Engineer: The target is a peptidoglycan binding-like domain-containing protein from Blastocatellia, possibly just one domain of it, and the design is a 65-residue minibinder.

Target sequence: MPYKQKIKDKRFSSHFSSGGETDTFWTLQDNVGYGYKNRWLDVMLVQFFLNKVARSKILEPDGLFGGKTWRAIKDYQTRWNCVADGMVTAAQGDSLISKKQGRVFTICYLNVDYFVLHRAYYDDLKKDPDLPSALCNHFTVDFDFNEN

Starting binder: MSLFEQLNQIKRAGDLKGAKALLKFLSHLIKELEKYADKDDEAAERLREAYHVYFQLQAFIDKNQ

A model of the two together, with the target as the first chain:
């Protein structure tokens, strides 16, 4: 299940907080890509982000991973000088850069681009009218039981 | 020369000093671009490029220190 977590790496949190108060990061529970779990809502969040940063509905945000979603991830990664492997790693907020590999995780770039293009919605994705209803419902439901 | 071309030259040369200098320049450019990005699509595009290069420089510096 995708979720919002605090960015602990100050190199990233200071940039997301300029002019705003957010120091948070929208991430995945598991990796998205061929051979990974491709959890329904993780895939849907990636599809949603790709549409929003393209400023166009290039994918149906249905949570189904396939060739169209793979191509869109790969094209995004190619455009932004990333490793274009067609996967989105479920990075944690305490490490958005692989020091050993010297690369920034794709989900970090999707967050940055969404923040730049849709800043008014970044702190609460439910404010974005394009957010798929399944994600909106997921972010609305309070599962205090799950926080035990 | 584009920011991505500068980044690629820095990475190929292993130019840690140049990486740190470009990083400092980009932090100032980012602050200026943030003033206009919600009003001007070109400024928003420049800001995305600046952020992408900034974080890739940070990753390069982390790997090579």
């Amino acid at each position: 299940m995708p979720y919002k977590q605090k960015i602990k790496d100050k190199r990233f949190s200071s940039h997301f907080s300029s002019g705003g108060e957010t120091d948070t990061f929208w991430t995945l529970q598991d990796n998205v890509g061929y051979g990974y779990k491709n959890r329904w809502l993780d895939v849907m969040l990636v599809q949603f982000f790709l549409n929003k940063v393209a400023r166009s509905k290039i994918l149906e945000p249905d949570g189904l991973f396939g060739g169209k979603t793979w191509r869109a991830i790969k094209d995004y990664q190619t455009r932004w000088n990333c490793v274009a492997d067609g996967m989105v790693t479920a990075a944690q907020g305490d490490s958005l850069i692989s020091k050993k590999q010297g690369r920034v995780f794709t989900i970090c770039y999707l967050n940055v681009d969404y923040f730049v293009l849709h800043r008014a919605y970044y702190d609460d994705l439910k404010k974005d009218p394009d957010l798929p209803s399944a994600l909106c419902n997921h972010f609305t439901v309070d599962f205090d039981f799950n926080e035990n | 020369m584009s920011l991505f071309e500068q980044l690629n030259q820095i990475k190929r040369a292993g130019d840690l000093k140049g990486a740190k200098a470009l990083l400092k320049f980009l932090s100032h450019l980012i602050k200026e671009l943030e003033k206009y990005a919600d009003k001007d699509d070109e400024a928003a595009e420049r800001l995305r490029e600046a952020y992408h290069v900034y974080f890739q420089l940070q990753a390069f510096i982390d790997k090579n220190q």

What is the site like?

Analyst: It is mostly helical, with some loops. The target offers aromatic and nonpolar side chains such as W80, Y109, V112 and V116, alongside charged ones such as R11, R79, R103 and D113. The binder meets them mainly with its third helix, plus F4 and N8 from its first. All the structures and outcomes here come from computer predictions, not measurements.

Engineer: Each step changes the baseline, the best design so far. What does E49→D in the binder's third helix do?

Analyst: Predicted binding stays about the same. E49 rests against the target's W80, while the shorter aspartate only grazes it. That contact seems to matter little here, and the baseline stays.

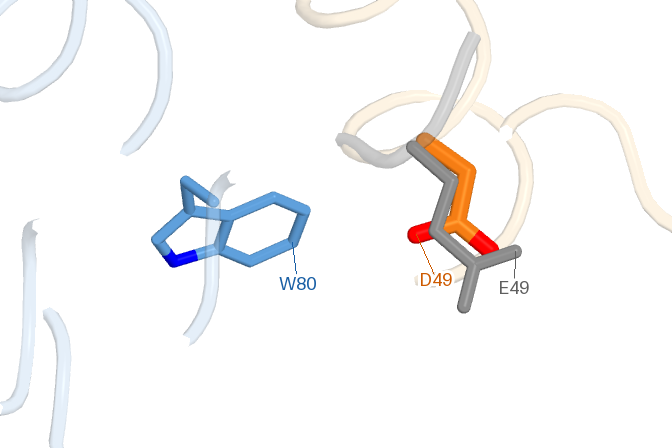
E49→D beside the target's W80, with the old side chain gray, the new one orange and target residues blue. In every panel, a dashed line is a polar contact in that particular model; some don't hold up in repeat predictions, and the text doesn't count them.

Engineer: And Y54→F, further along that helix?

Analyst: There is no real shift in predicted binding. Removing the hydroxyl ends a hydrogen bond to the target's H15, and the ring now just brushes H15 and R11. The bond appears dispensable, but with no gain, Y54 stays.

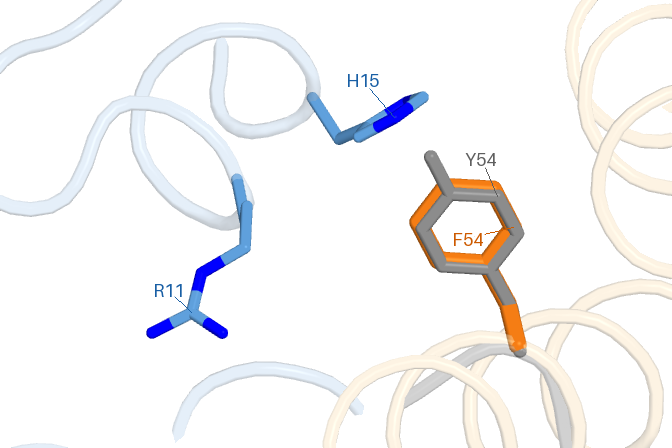
Y54→F near the target's R11 and H15.

Engineer: What about R48→W together with E49→R?

Analyst: Predicted binding is much weaker. The binder's R48 normally lies against the target's W80, V116 and L117 and forms a salt bridge with D113, while E49 touches W80. The variant cannot be placed reliably, so its contacts are unknown and the blame cannot be divided.

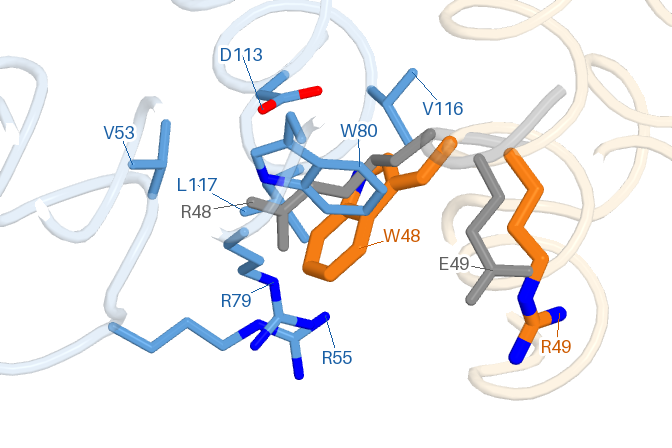
R48→W and E49→R, with target residues including R79, W80 and D113.

Engineer: Suppose the same pair becomes R48→H and E49→Q?

Analyst: Again predicted binding is far weaker, with no trustworthy arrangement of the complex. Histidine is shorter than arginine and mostly uncharged, so losing the bridge to the target's D113 is a plausible cause, though glutamine may contribute. Both pairs are discarded.

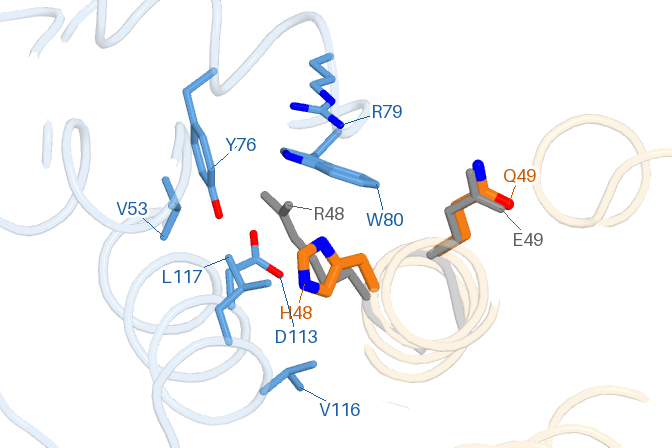
R48→H and E49→Q, with target residues including W80, D113 and V116.

Engineer: How does E45→L fare, one turn earlier?

Analyst: It leaves predicted binding essentially level. The glutamate's salt bridge with the target's R79 gives way to leucine resting on W80. A nonpolar contact may be compensating for the charged one, and the baseline keeps E45.

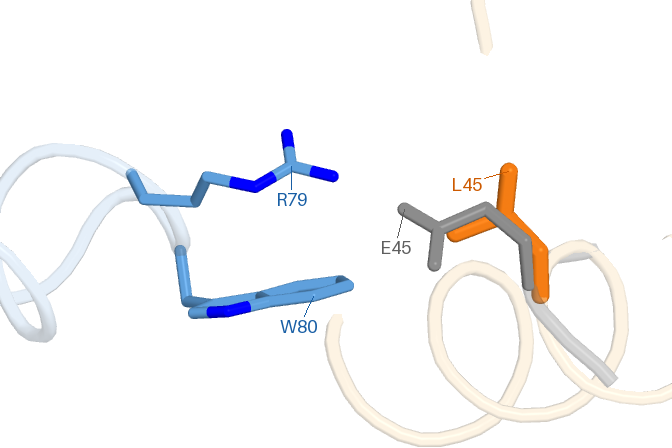
E45→L beside the target's R79 and W80.

Engineer: What happens with F55→V and K63→Y?

Analyst: The pair makes predicted binding much weaker. F55 sits among the target's F12, H15, V104 and V112; valine keeps F12 and V104 and adds Y109, but loses the other two. Y63 keeps the lysine's contact with the target's G102 and adds Q101. Valine may be too small, and it favors helices poorly, but neither change is tested alone.

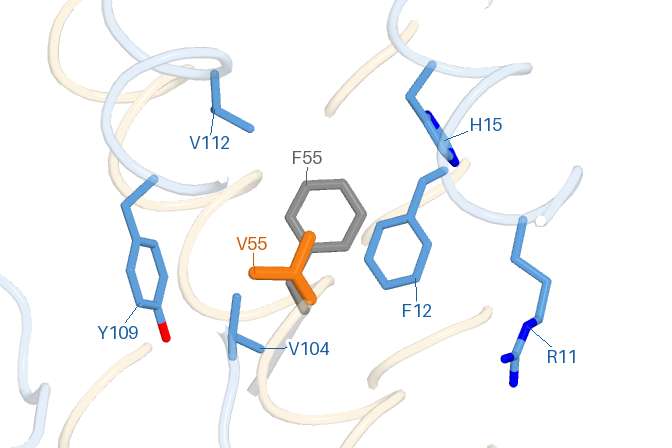
F55→V amid target residues including F12, H15, V104 and Y109.

Engineer: And F55→L with Q58→F?

Analyst: Predicted binding is stronger, and both changes enter the baseline. L55 meets the target's F12, V104 and Y109, while F58 retains the glutamine's contacts with R11 and I97 and adds F12. Together they may cover this nonpolar patch better. Leucine touches the same residues valine did, so those contacts alone don't explain the difference, and neither change can take sole credit.

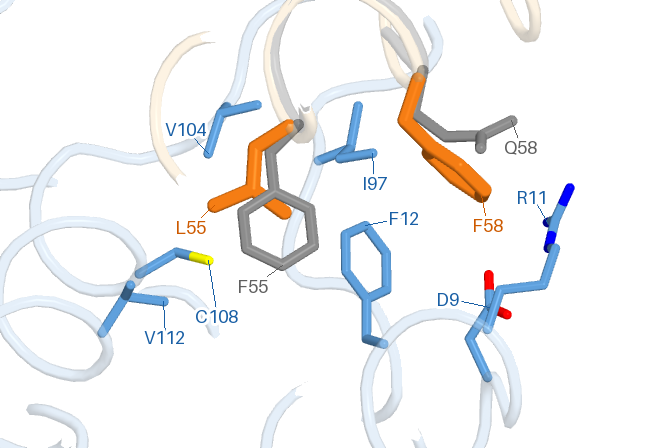
F55→L and Q58→F, with target residues including R11, F12, I97 and V104.

Engineer: Over in the first helix, what does F4→N do?

Analyst: It weakens predicted binding. The phenylalanine lies against the target's W80 and N81, whereas asparagine scarcely reaches N81. The binder's Q56 also loses its packing with the target's Y109. A large nonpolar side chain probably helps cover this edge, so F4 stays.

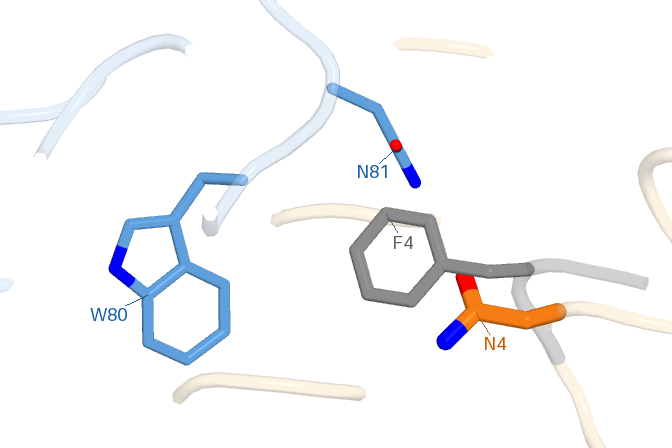
F4→N beside the target's W80 and N81.

Engineer: Back in the third helix, how about Y51→K?

Analyst: Predicted binding comes out stronger, so K51 joins the baseline. Lysine gives up the tyrosine's contacts with the target's H15, including a hydrogen bond to its backbone, but still lies along V112 and V116. The binder's F58 now reaches H15, perhaps because the helix settles differently. Salt bridges from the binder's E34 and E45 to the target's R119 and R55 disappear, however, so the contacts don't fully explain the gain.

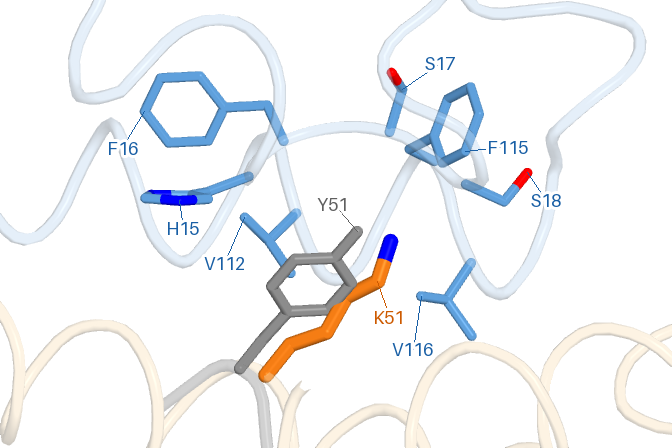
Y51→K, with target residues including H15, V112 and V116.

Engineer: Does E34→T in the second helix matter?

Analyst: Predicted binding hardly moves. Glutamate touches the target's S18, and threonine makes no consistent contact. The position looks peripheral, and the change is not kept.

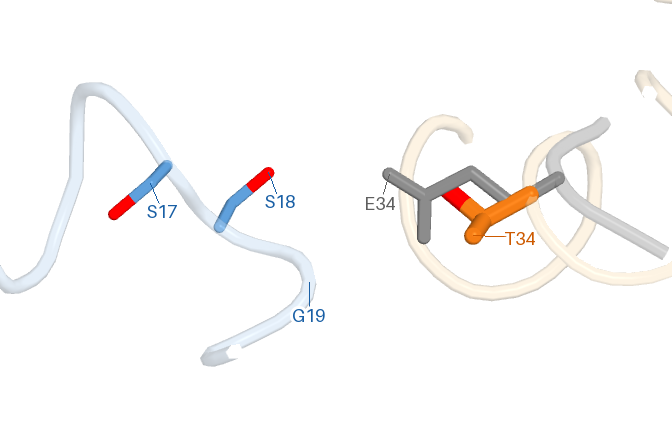
E34→T near the target's S17, S18 and G19.

Engineer: What comes of D41→R, early in the third helix?

Analyst: Predicted binding is roughly unchanged. A salt bridge with the target's R55 is replaced by two arginines lying together. Water may screen their charges, or their contact may offset the repulsion. The baseline keeps D41.

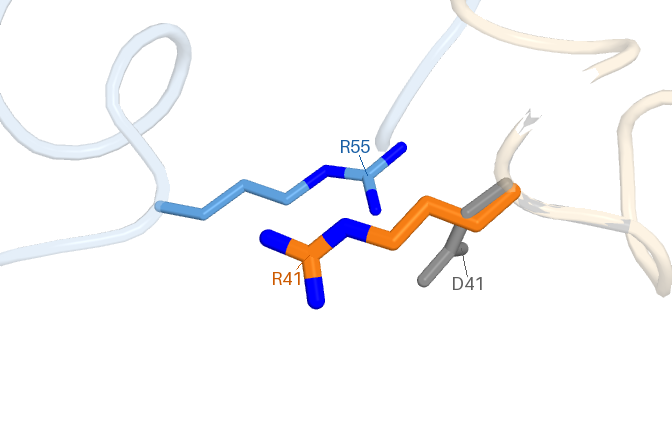
D41→R beside the target's R55.

Engineer: And the same kind of reversal with E45→R?

Analyst: Here predicted binding is weaker, so E45 stays. The bridge to the target's R79 goes, and arginine only skims W80. The binder's E49 and F58 also lose contact with the target's W80 and H15, respectively. Leucine is tolerated without that bridge, so the trouble may be positive charge near R79, or the lack of compensating packing.

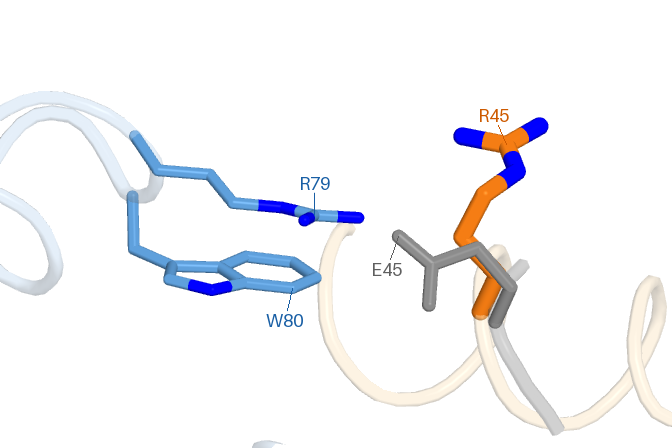
E45→R beside the target's R79 and W80.

Engineer: What does R48→Y do by itself?

Analyst: Predicted binding becomes far weaker. In this baseline, R48 pairs with the target's D113, hydrogen-bonds to the backbone of V53, and lies against W80, V116 and L117. Tyrosine holds no lasting contact, and the binder docks differently. That suggests the arginine anchors the whole arrangement.

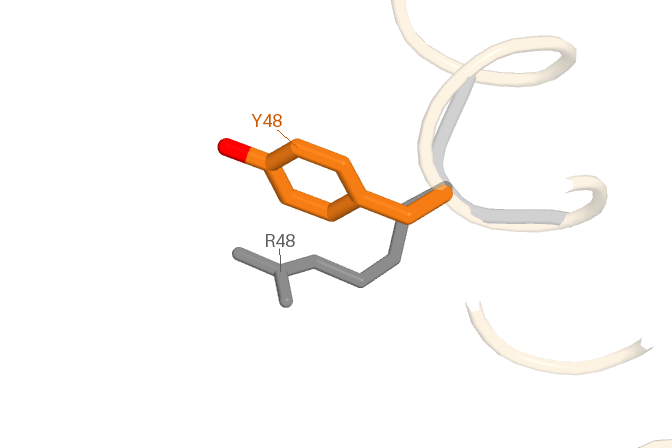
R48→Y, with the earlier binder superimposed on the variant's position.

Engineer: And its neighbor, with E49→K?

Analyst: That gives weaker predicted binding, and it is dropped. E49 by now forms a salt bridge with the target's R79 as well as touching W80. Lysine loses the bridge and nearly leaves W80. Since aspartate is tolerated in the starting design, charge probably matters more here than length.

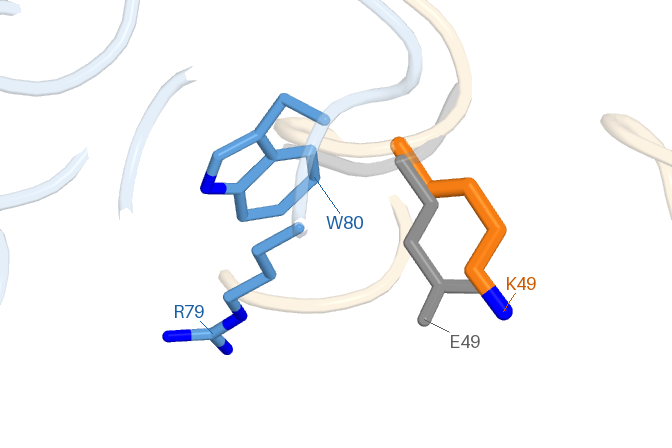
E49→K beside the target's R79 and W80.

Engineer: How does A59→N turn out, toward the end of the helix?

Analyst: Predicted binding is much weaker, so A59 remains. Asparagine keeps the alanine's contact with the target's I97 and even adds a hydrogen bond to the backbone of G102. But the binder's Q56 loses its packing against the target's N81 and Y109. The larger side chain may be crowding a tight spot and disturbing the neighboring turn.

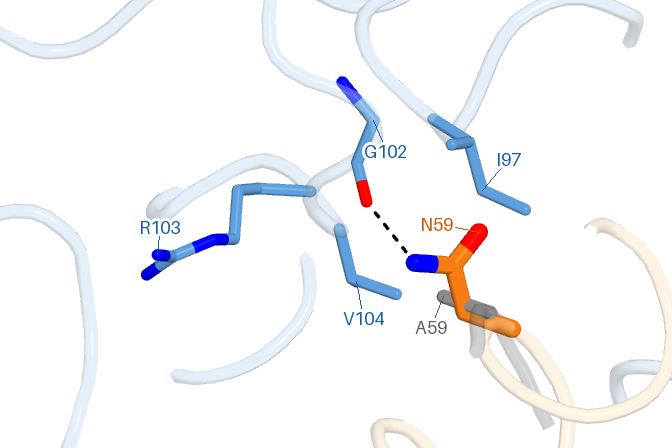
A59→N, with the target's I97, G102, R103 and V104.

Engineer: What about K51→Y combined with F58→H?

Analyst: Together they weaken predicted binding, and neither is kept. Tyrosine regains its contacts with the target's H15, while histidine keeps R11 but loses the phenylalanine's contacts with F12 and H15. Undoing the favorable lysine change likely costs something, so the share due to histidine is uncertain.

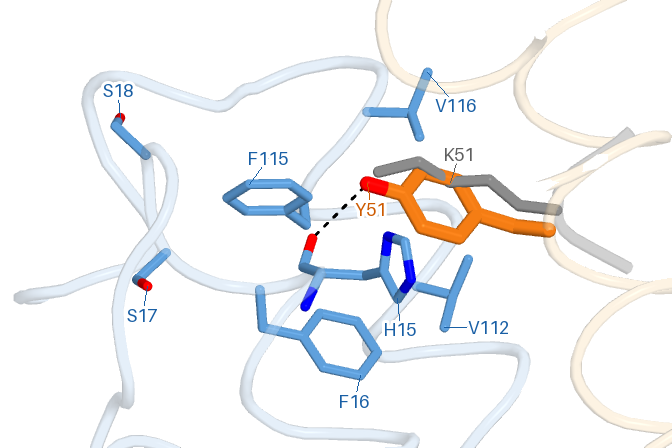
K51→Y, with target residues including H15, V112 and V116.

Engineer: And R48→W, this time with E49 left alone?

Analyst: Much weaker binding is predicted. The arginine's links to the target's D113, V53 and nearby nonpolar residues vanish, tryptophan finds no stable partner, and the binder sits differently. Bulk apparently cannot replace a long, charged side chain, and this change could by itself account for the earlier result with E49→R.

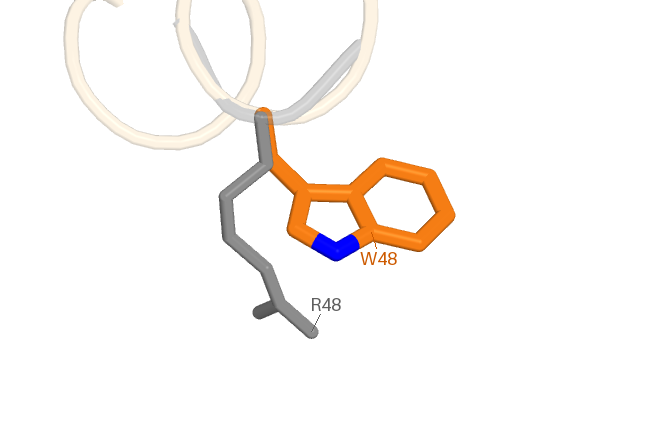
R48→W, with the earlier binder superimposed on the variant's position.

Engineer: What does Q56→E do in the middle of the third helix?

Analyst: It strengthens predicted binding and is carried forward. Glutamine hydrogen-bonds to the target's N81 and the backbone of W80, and touches Y109. Glutamate instead forms a salt bridge with R103 and hydrogen-bonds to Y109 and the backbone of V104. The binder's H52 picks up the bond to W80's backbone, though N8 loses its bond to N81. The shape is nearly the same, so the new charge probably drives the gain.

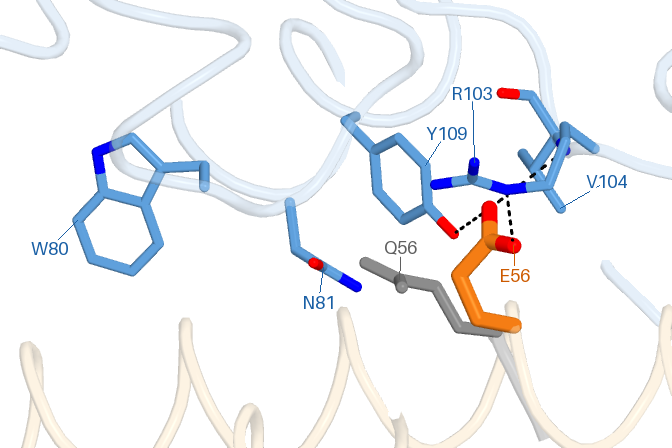
Q56→E, with the target's W80, N81, R103, V104 and Y109.

Engineer: And R48→N along with A59→Y?

Analyst: Predicted binding is far weaker, so both are discarded. The complex is too uncertain to assign new contacts. Asparagine cannot supply the arginine's salt bridge to the target's D113, and tyrosine may crowd the space where alanine meets I97. Either could be responsible.

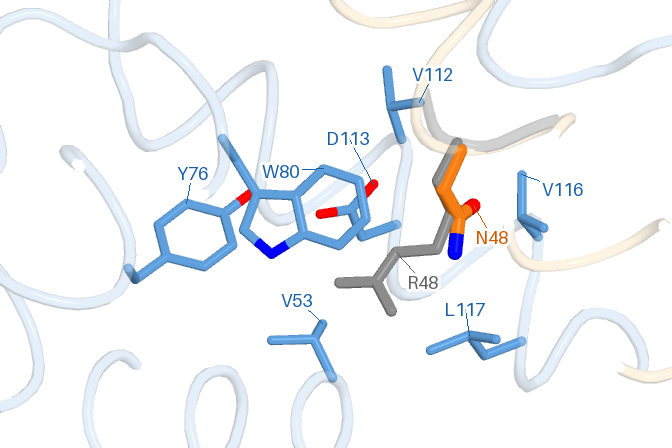
R48→N, with the variant superimposed on the earlier design's position and target residues including W80, D113 and V116.

Engineer: Which design is best overall?

Analyst: The one carrying Y51→K, F55→L, Q56→E and Q58→F. Its predicted binding is much stronger than the starting design's, and its interface is modelled with confidence.

Final binder: MSLFEQLNQIKRAGDLKGAKALLKFLSHLIKELEKYADKDDEAAERLREAKHVYLELFAFIDKNQ

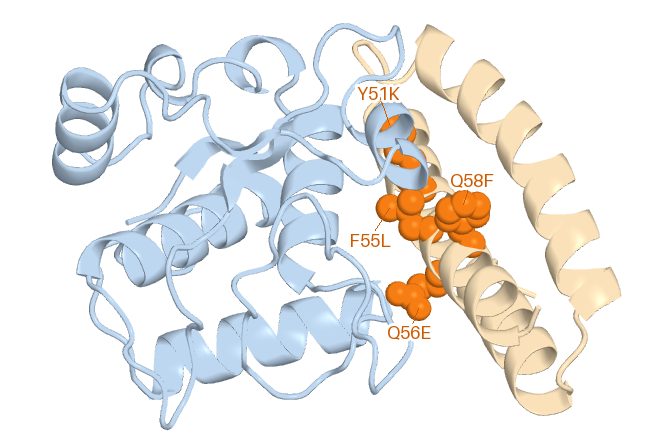
The whole final complex, with the target pale blue, the binder pale orange and side chains that differ from the start as orange spheres.

Engineer: So what does this target want from a binder?

Analyst: The predictions favor a helix anchored by R48, whose long side chain lies against the target's W80 and V116 and pairs with D113. Every variant lacking it has much weaker predicted binding. The binder's H52 also contacts the target's W80, Y109 and D113, although it is never varied.

They also favor glutamate at binder position 56, facing the target's R103 and Y109, and lysine over tyrosine at 51, along V112 and V116. Leucine at 55 and phenylalanine at 58 are favored as a pair, ending up against the target's H15, Y109 and R11. Position 59 seems to need a small residue beside the target's I97, and position 4 a large nonpolar one beside W80.

The changes to avoid, by these predictions, are replacing R48, enlarging A59, making F4 small and polar, combining valine at 55 with tyrosine at 63, and putting positive charge at 45 or 49 near the target's R79. Binder positions 34, 41 and 54 look more forgiving, though each sees only one substitution.